# Mutating a nanobody against the sulfur transfer protein DsrC

The target was DsrC, a sulfur transfer protein from Lauvirus lau218. The site covered a partly helical, lysine-rich surface, an adjoining loop and the C-terminal tail.

Target sequence: MGLDRTGNGYLIDPTIWSEEVMHEMAKEDELKLTDSMVTQITKAREYFEENSSVPPIRTFAKYVGIDKGKLFKEWLTGPMKPITKYGGMPQPTGCV

Starting nanobody: EVQLVESGGGLVQAGGSLRLSCVASGITFEFDANAWYRQPPGNERDWVATIEDDDTYDADSVKGRFTVSRDNAKNTLYLQMNSLEPEDTATYYCWDDGAKIWGQGTLVTVSS

Folding the sequences together gives this model.
């Protein structure tokens, strides 16, 4: 099933987001999400719902209790980009 | 043919300094996130530092000692390593997030 995504891979309609949609996005990108990654994405969505903003990496690391070095190791990129993308959140500006 | 080539590794005494370089060909670093990772002997590859645009991020273990930088005109990523410790001994790898590619690695050995 093809999903409507921007050129950068973000959901065009974030209201369709679900865990099933999240995994389909990851599958389209040839990324297998680990249980830890899914938990991180879920926590980022909780933060966004509470704060109306995507957290920067330092805030997010504290929020989830995971060292930022571990986040960079796991995602191999600035973690907030893939986390927000697969979490159906707006593309962050100036966040890694 | 996309290629990243690291250089500048070697043997250095504790407290010393080294500067690592990573030259890219076939891609342009300027529009990507670029990073250094390191793999200590017998251990997993760990994150060291990342640069995206002009923003830099570094692991707590290297904060204040290592500085990542990028020269877009030379398409080169750098890692300035100061106050080196034996625990910094590792193969250092250059990473380009745009192309999803690693360099071959450059070995840094820090003697006590």
């Amino acid at each position: 099933m093809g999903l409507d995504r921007t050129g950068n891979g973000y959901l065009i309609d974030p209201t369709i987001w679900s865990e099933e949609v999240m995994h389909e996005m990851a599958k389209e990108d040839e990324l297998k999400l680990t249980d830890s990654m899914v938990t991180q994405i879920t926590k980022a969505r909780e933060y966004f719902e509470e704060n109306s903003s995507v957290p920067p990496i330092r805030t997010f690391a504290k929020y989830v209790g995971i060292d930022k070095g571990k986040l960079f190791k796991e995602w191999l990129t600035g973690p907030m980009k893939p986390i927000t993308k697969y979490g159906g959140m707006p593309q962050p500006t100036g966040c890694v | 043919e996309v290629q990243l080539v690291e250089s500048g590794g070697g043997l250095v005494q504790a407290g010393g300094s080294l500067r690592l370089s990573c030259v890219a060909s076939g891609i342009t670093f300027e529009f990507d996130a670029n990073a250094w990772y390191r793999q200590p002997p017998g251990n997993e590859r760990d994150w060291v530092a990342t640069i995206e645009d002009d923003d830099t991020y570094d692991a707590d273990s290297v904060k204040g000692r290592f500085t990542v930088s990028r020269d877009n005109a030379k398409n080169t990523l750098y890692l300035q390593m100061n106050s080196l410790e034996p625990e910094d001994t590792a193969t250092y790898y250059c990473w380009d997030d745009g192309a999803k590619i690693w360099g071959q690695g450059t070995l840094v050995t820090v003697s006590s």

All structures and binding outcomes here were computed, and none was measured. Numbering runs sequentially along each chain, without an antibody scheme. Mutations always refer to the binder, and each variant was compared with the baseline, the best design up to that point.

Initially, binder Y37, W47, T50 and Y57 gathered around target F72, while binder Y37, W95 and W102 met target L76. Binder E44 and D46 formed salt bridges with target K73, binder E52 with target K81, and binder D60 with target K68.

## E52L + D97G

With E52L + D97G, predicted affinity decreased. In CDR2, leucine still touched target K81 but could not form glutamate's salt bridge. In CDR3, glycine gave up aspartate's hydrogen bond and packing with target T77. The pose shifted, bringing binder D53 to target K81 and binder A33 to target T77, but these substitutes apparently did not cover the losses.

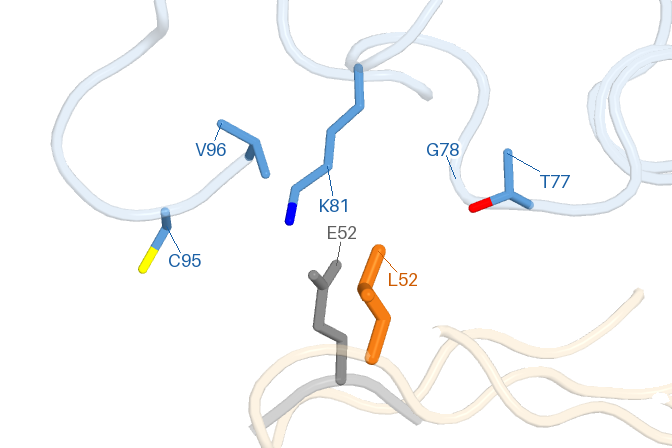
E52L is shown near target T77, K81 and C95, with the old side chain gray, the new one orange and target residues blue. Each close-up shows one of several predicted models, with close polar atoms joined by dashes; the text counts only contacts that most of the models share.

## E52H + D58A + W95I

The E52H + D58A + W95I variant showed much poorer predicted binding. The replaced residues had supplied the salt bridge to target K81, a backbone hydrogen bond to target K68 and packing against target L76, respectively. No reliable pose emerged, so the damage could not be traced to a particular contact.

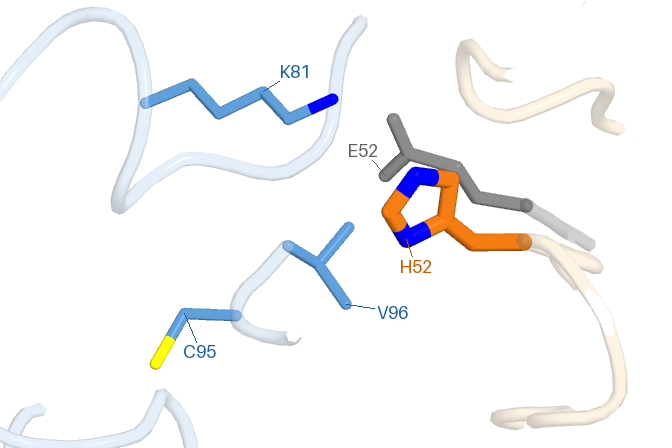
E52H is overlaid on the earlier design's pose, near target K81, C95 and V96.

## D55E + Y57I

Variant D55E + Y57I behaved as an improved binder in the model. In CDR2, D55 had only grazed target G94, whereas the longer glutamate hydrogen-bonded to the backbone of target C95. Isoleucine kept tyrosine's contact with target F72 and exchanged target I57 and V96 for K68 and C95. Extra reach and a refitted hydrophobic side chain could both have helped, and both mutations entered the baseline.

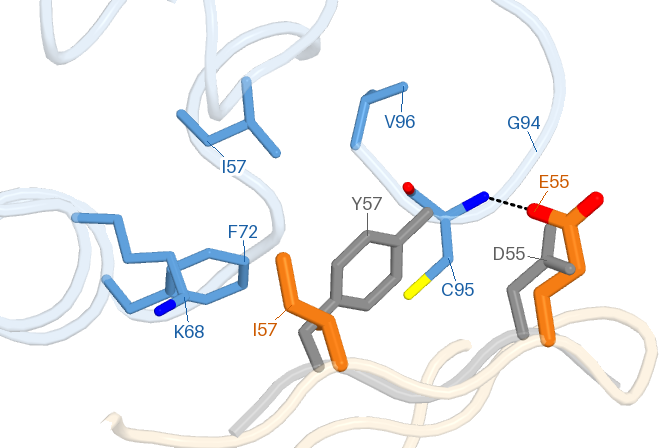
Y57I and D55E are shown with target I57, K68, F72, G94, C95 and V96.

## E52D + E55W

E52D + E55W greatly weakened predicted binding. Aspartate preserved the salt bridge to target K81. Tryptophan lay against target G94 and C95 in place of glutamate's hydrogen bond, and binder D97 lost its hydrogen bond to target T77. The bulky indole may have fitted poorly beside the tail, though this pair alone could not establish that.

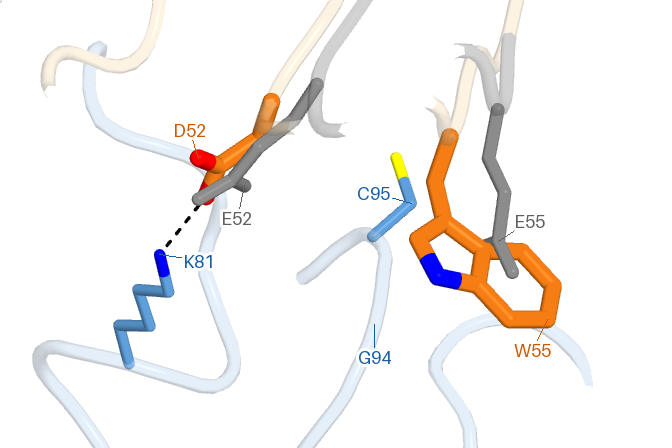
E55W and E52D are shown beside target K81, G94 and C95.

## E52P

For E52P, the affinity prediction was a steep decline from the baseline. Proline touched target C95 but offered no charge to K81. Binder E55 and I57 also lost their contacts with target C95, suggesting that proline's constrained backbone disturbed CDR2 in addition to removing a salt bridge.

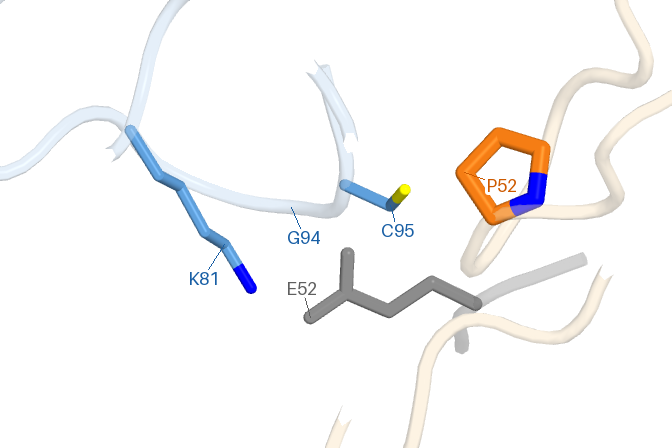
E52P is shown near target K81, G94 and C95.

## I57D + D58Y + D97N

With I57D + D58Y + D97N, predicted affinity stayed about level, and the baseline was kept. Position 57 traded packing against target K68, F72 and C95 for a salt bridge to K68, while binder D60 lost its own bridge to that lysine. Binder Y58 only brushed target K68, and binder N97 touched target T77 without the hydrogen bond. New packing from binder T50, E52 and E55 may have balanced these losses.

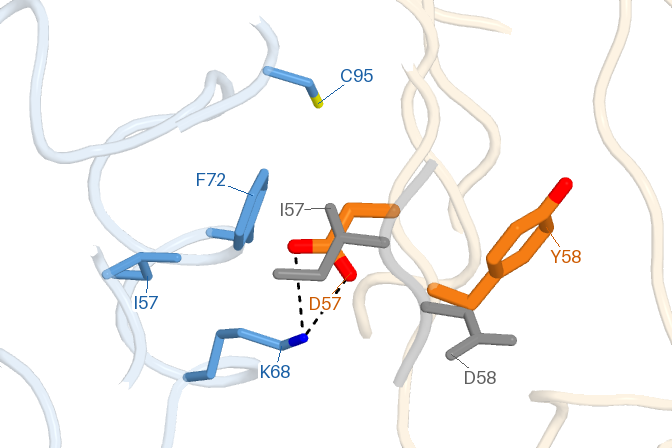
I57D and D58Y are shown with target I57, K68, F72 and C95.

## E52D

The E52D variant showed essentially unchanged predicted binding and was not retained. The shorter acid still paired with target K81 and also touched C95, so charge seemed to matter more than length. This pointed to E55W, alone or in combination, as the problem in the earlier pair.

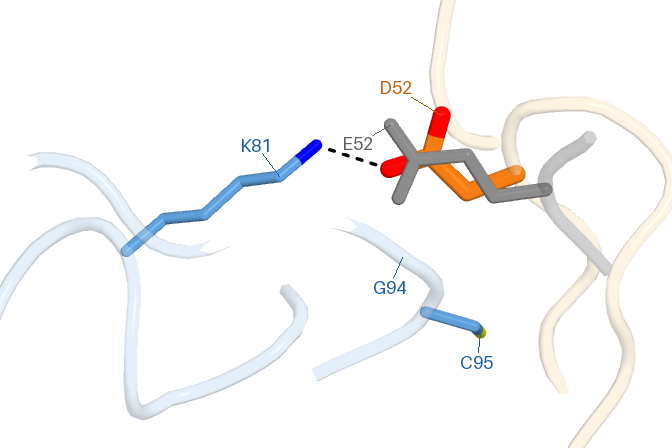
E52D is shown beside target K81, G94 and C95.

## D58E

Variant D58E behaved much like the baseline in the model and was set aside. Both acids made the same backbone hydrogen bond to target K68. A bond through the main chain would be expected to tolerate such a conservative side-chain swap.

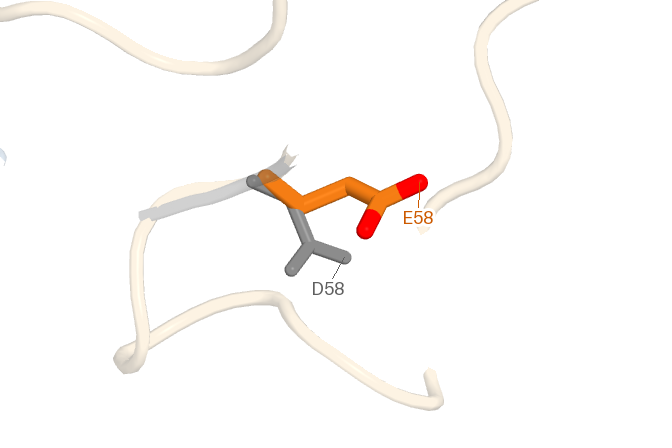
D58E is shown with no target residue close enough to be drawn.

## E30R + T50W + K100R

E30R + T50W + K100R strengthened predicted binding, and all three were carried forward. In CDR2, T50 had touched target C95, whereas tryptophan spread across target F72, T77, G78 and V96. In CDR3, R100 hydrogen-bonded to the backbone of target L76, where lysine had made no lasting contact. Position 30 in CDR1 had no stable partner either way.

The broad ring surface and the new hydrogen bond were both plausible contributors. The gain came despite binder E55 and W95 losing hydrogen bonds to the backbones of target C95 and L76, respectively.

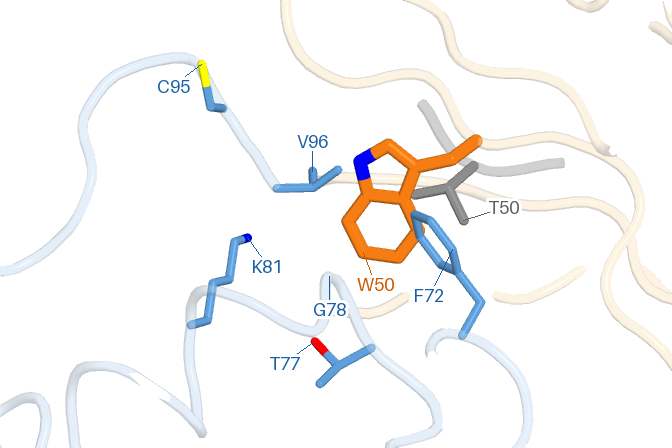
T50W is shown with target F72, T77, G78, K81, C95 and V96.

## A33I + D58K + D97Y

For A33I + D58K + D97Y, predicted affinity fell far below the baseline. Previously, A33 in CDR1 had skimmed target K81, while binder D58 and D97 had hydrogen-bonded to target K68 and T77. The variant had no dependable pose. Added bulk or a positive charge near target K68 could have been responsible, but neither was isolated.

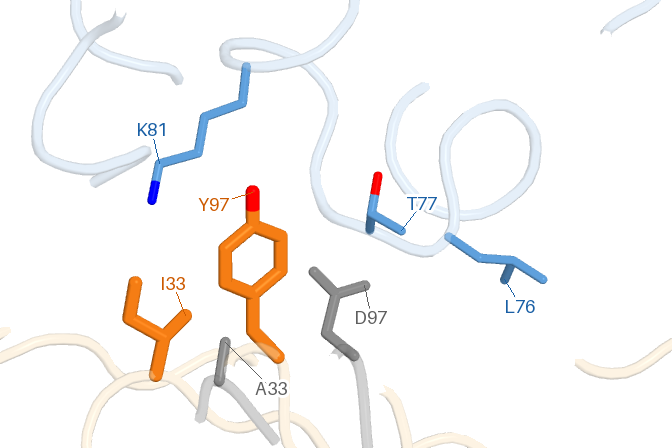
D97Y and A33I are shown near target L76, T77 and K81.

## E55D + A59G + D97N

With E55D + A59G + D97N, predicted affinity dropped sharply. Position 55 went from grazing the target's tail to resting against C95, and position 59 stayed marginal to target K68. Binder N97 kept the hydrogen bond to target T77 but not the packing, and binder W95 lost target L76. These modest changes did not readily explain so large a drop, especially as D97N had appeared in a neutral variant earlier.

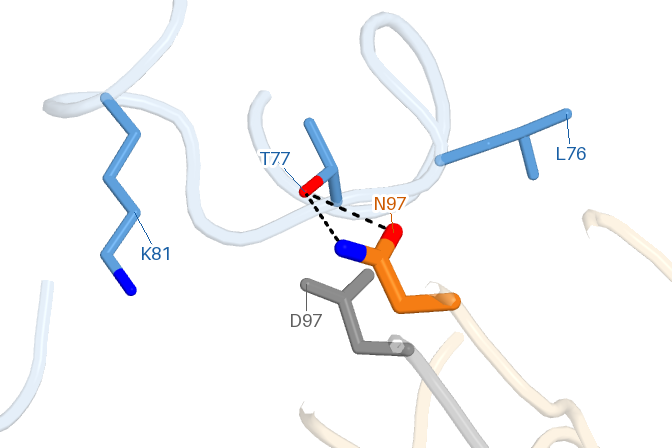
D97N is shown near target L76, T77 and K81.

## D97W

The D97W variant showed far poorer predicted binding. Tryptophan lay against target L76 and T77 but gave up aspartate's hydrogen bond to T77. Binder W95 gained a hydrogen bond to the target L76 backbone as binder R100 lost its own. The large ring probably upset the arrangement of CDR3 around this loop, despite touching more of it.

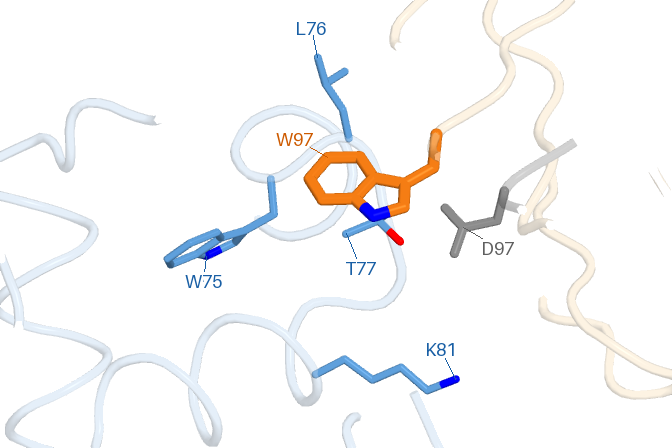
D97W is shown with target W75, L76, T77 and K81.

## A33D

Variant A33D behaved as a severely compromised binder in the model. Alanine had hardly reached target K81, and aspartate formed a salt bridge with it, but binder E52 lost its bridge to the same lysine. The new acid seemed to displace an existing partner, perhaps at the added cost of crowding negative charges together.

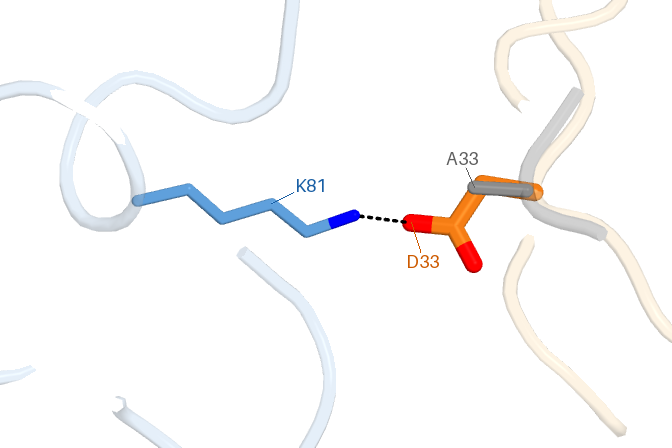
A33D is shown beside target K81.

## R100V

R100V weakened predicted binding by a wide margin, and the complex could no longer be placed with confidence. Valine has neither the reach nor the side-chain donors for arginine's hydrogen bond to the target L76 backbone. This supported a role for R100 in this baseline, without proving that it drove the earlier three-mutation gain.

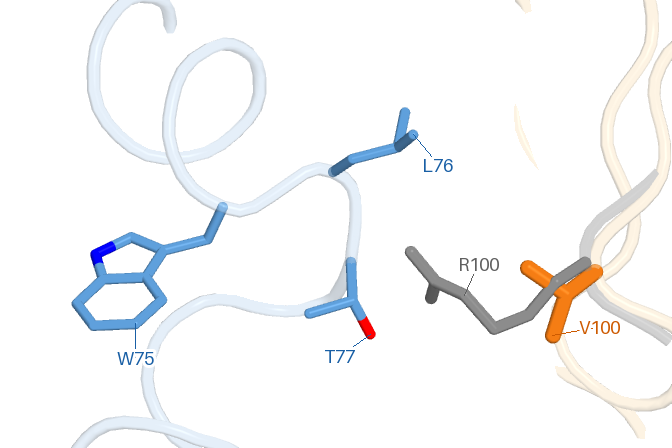
R100V is overlaid on the earlier design's pose, near target W75, L76 and T77.

## I57R

For I57R, the affinity prediction was a large decline. Isoleucine had nestled against target K68 and V96, and arginine kept only V96. Repulsion from nearby target K68 and R58 was a plausible cause, consistent with aspartate at this position having paired with K68 in a neutral variant.

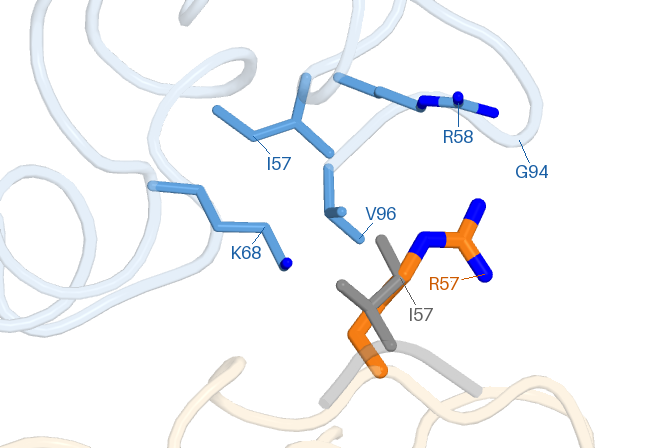
I57R is shown with target I57, R58, K68, G94 and V96.

## I57V + W95Y + D97G

With I57V + W95Y + D97G, predicted affinity decreased greatly. Valine kept target K68 but lost V96, tyrosine still met target L76, and glycine no longer held target T77. Binder R100 also lost its hydrogen bond to target L76. Trimming three side chains probably loosened the fit, though their separate costs remained unknown.

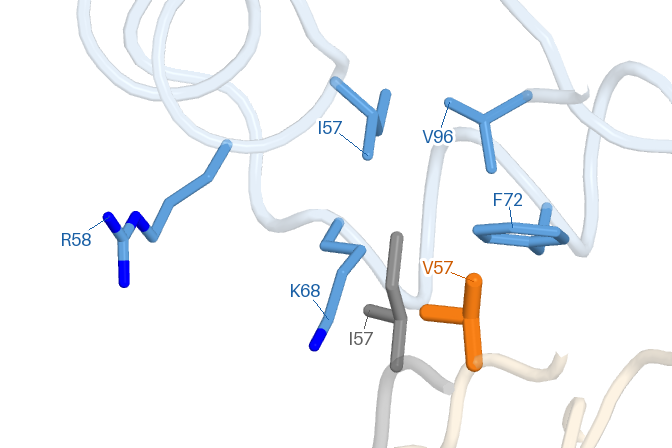
I57V is shown with target I57, R58, K68, F72 and V96.

## E55F

The E55F variant showed better predicted binding and became the baseline. Glutamate by now made only glancing contact with target G94 and C95, whereas phenylalanine settled against V96, a natural partner for a nonpolar ring. Tryptophan here had belonged to a much poorer variant, but it was larger, came with E52D and replaced a glutamate that still made a hydrogen bond. Both ring size and surroundings may have mattered.

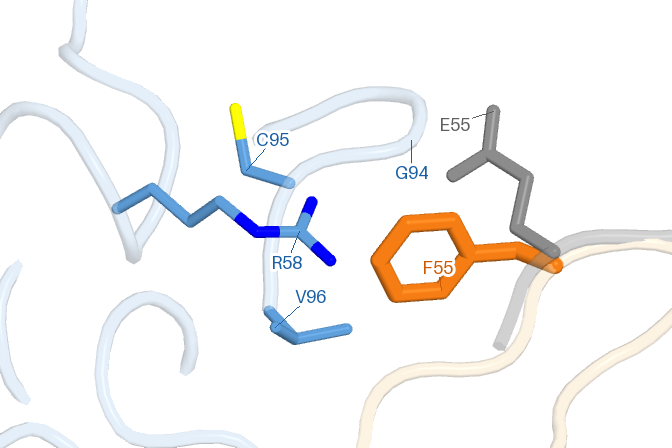
E55F is shown with target R58, G94, C95 and V96.

## What this target wants from a binder

The best design carried E30R + T50W + D55F + Y57I + K100R relative to the start. Its predicted binding was far better, and its interface was modelled with confidence.

Final nanobody: EVQLVESGGGLVQAGGSLRLSCVASGITFRFDANAWYRQPPGNERDWVAWIEDDFTIDADSVKGRFTVSRDNAKNTLYLQMNSLEPEDTATYYCWDDGARIWGQGTLVTVSS

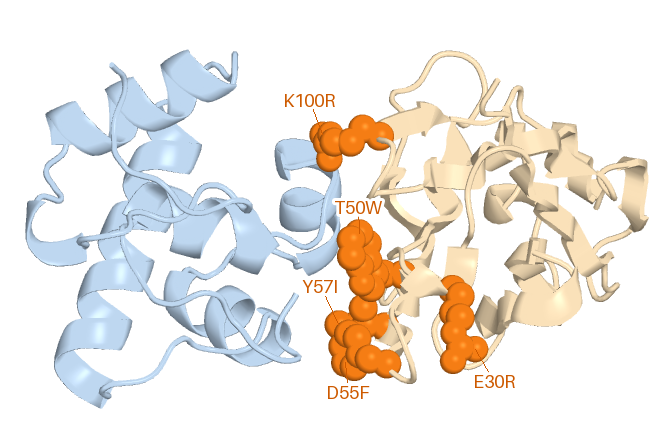
The final complex is shown with the target pale blue, the binder pale orange and side chains that differ from the start as orange spheres.

The predictions favored a hydrophobic center. Binder W47, W50 and I57 covered target F72, binder W50 and F55 met target V96, and binder Y37, W95 and W102 surrounded target L76. Of these, only F55 was introduced alone, and the framework contacts were never varied.

Around that center, the favored design placed acids against the target's lysines: binder E44 and D46 at K73, D60 at K68, and E52 at K81, where aspartate served about equally well. At the target's L76 and T77 loop, the predictions favored a long hydrogen-bond donor at binder position 100 and a small polar residue at 97, preferably aspartate.

The clearest things to avoid were proline at binder position 52, a competing acid at 33, arginine at 57, tryptophan at 97 and valine at 100. Each alone sharply reduced predicted binding, and several did so while making a new contact, so any addition is worth checking for what it displaces.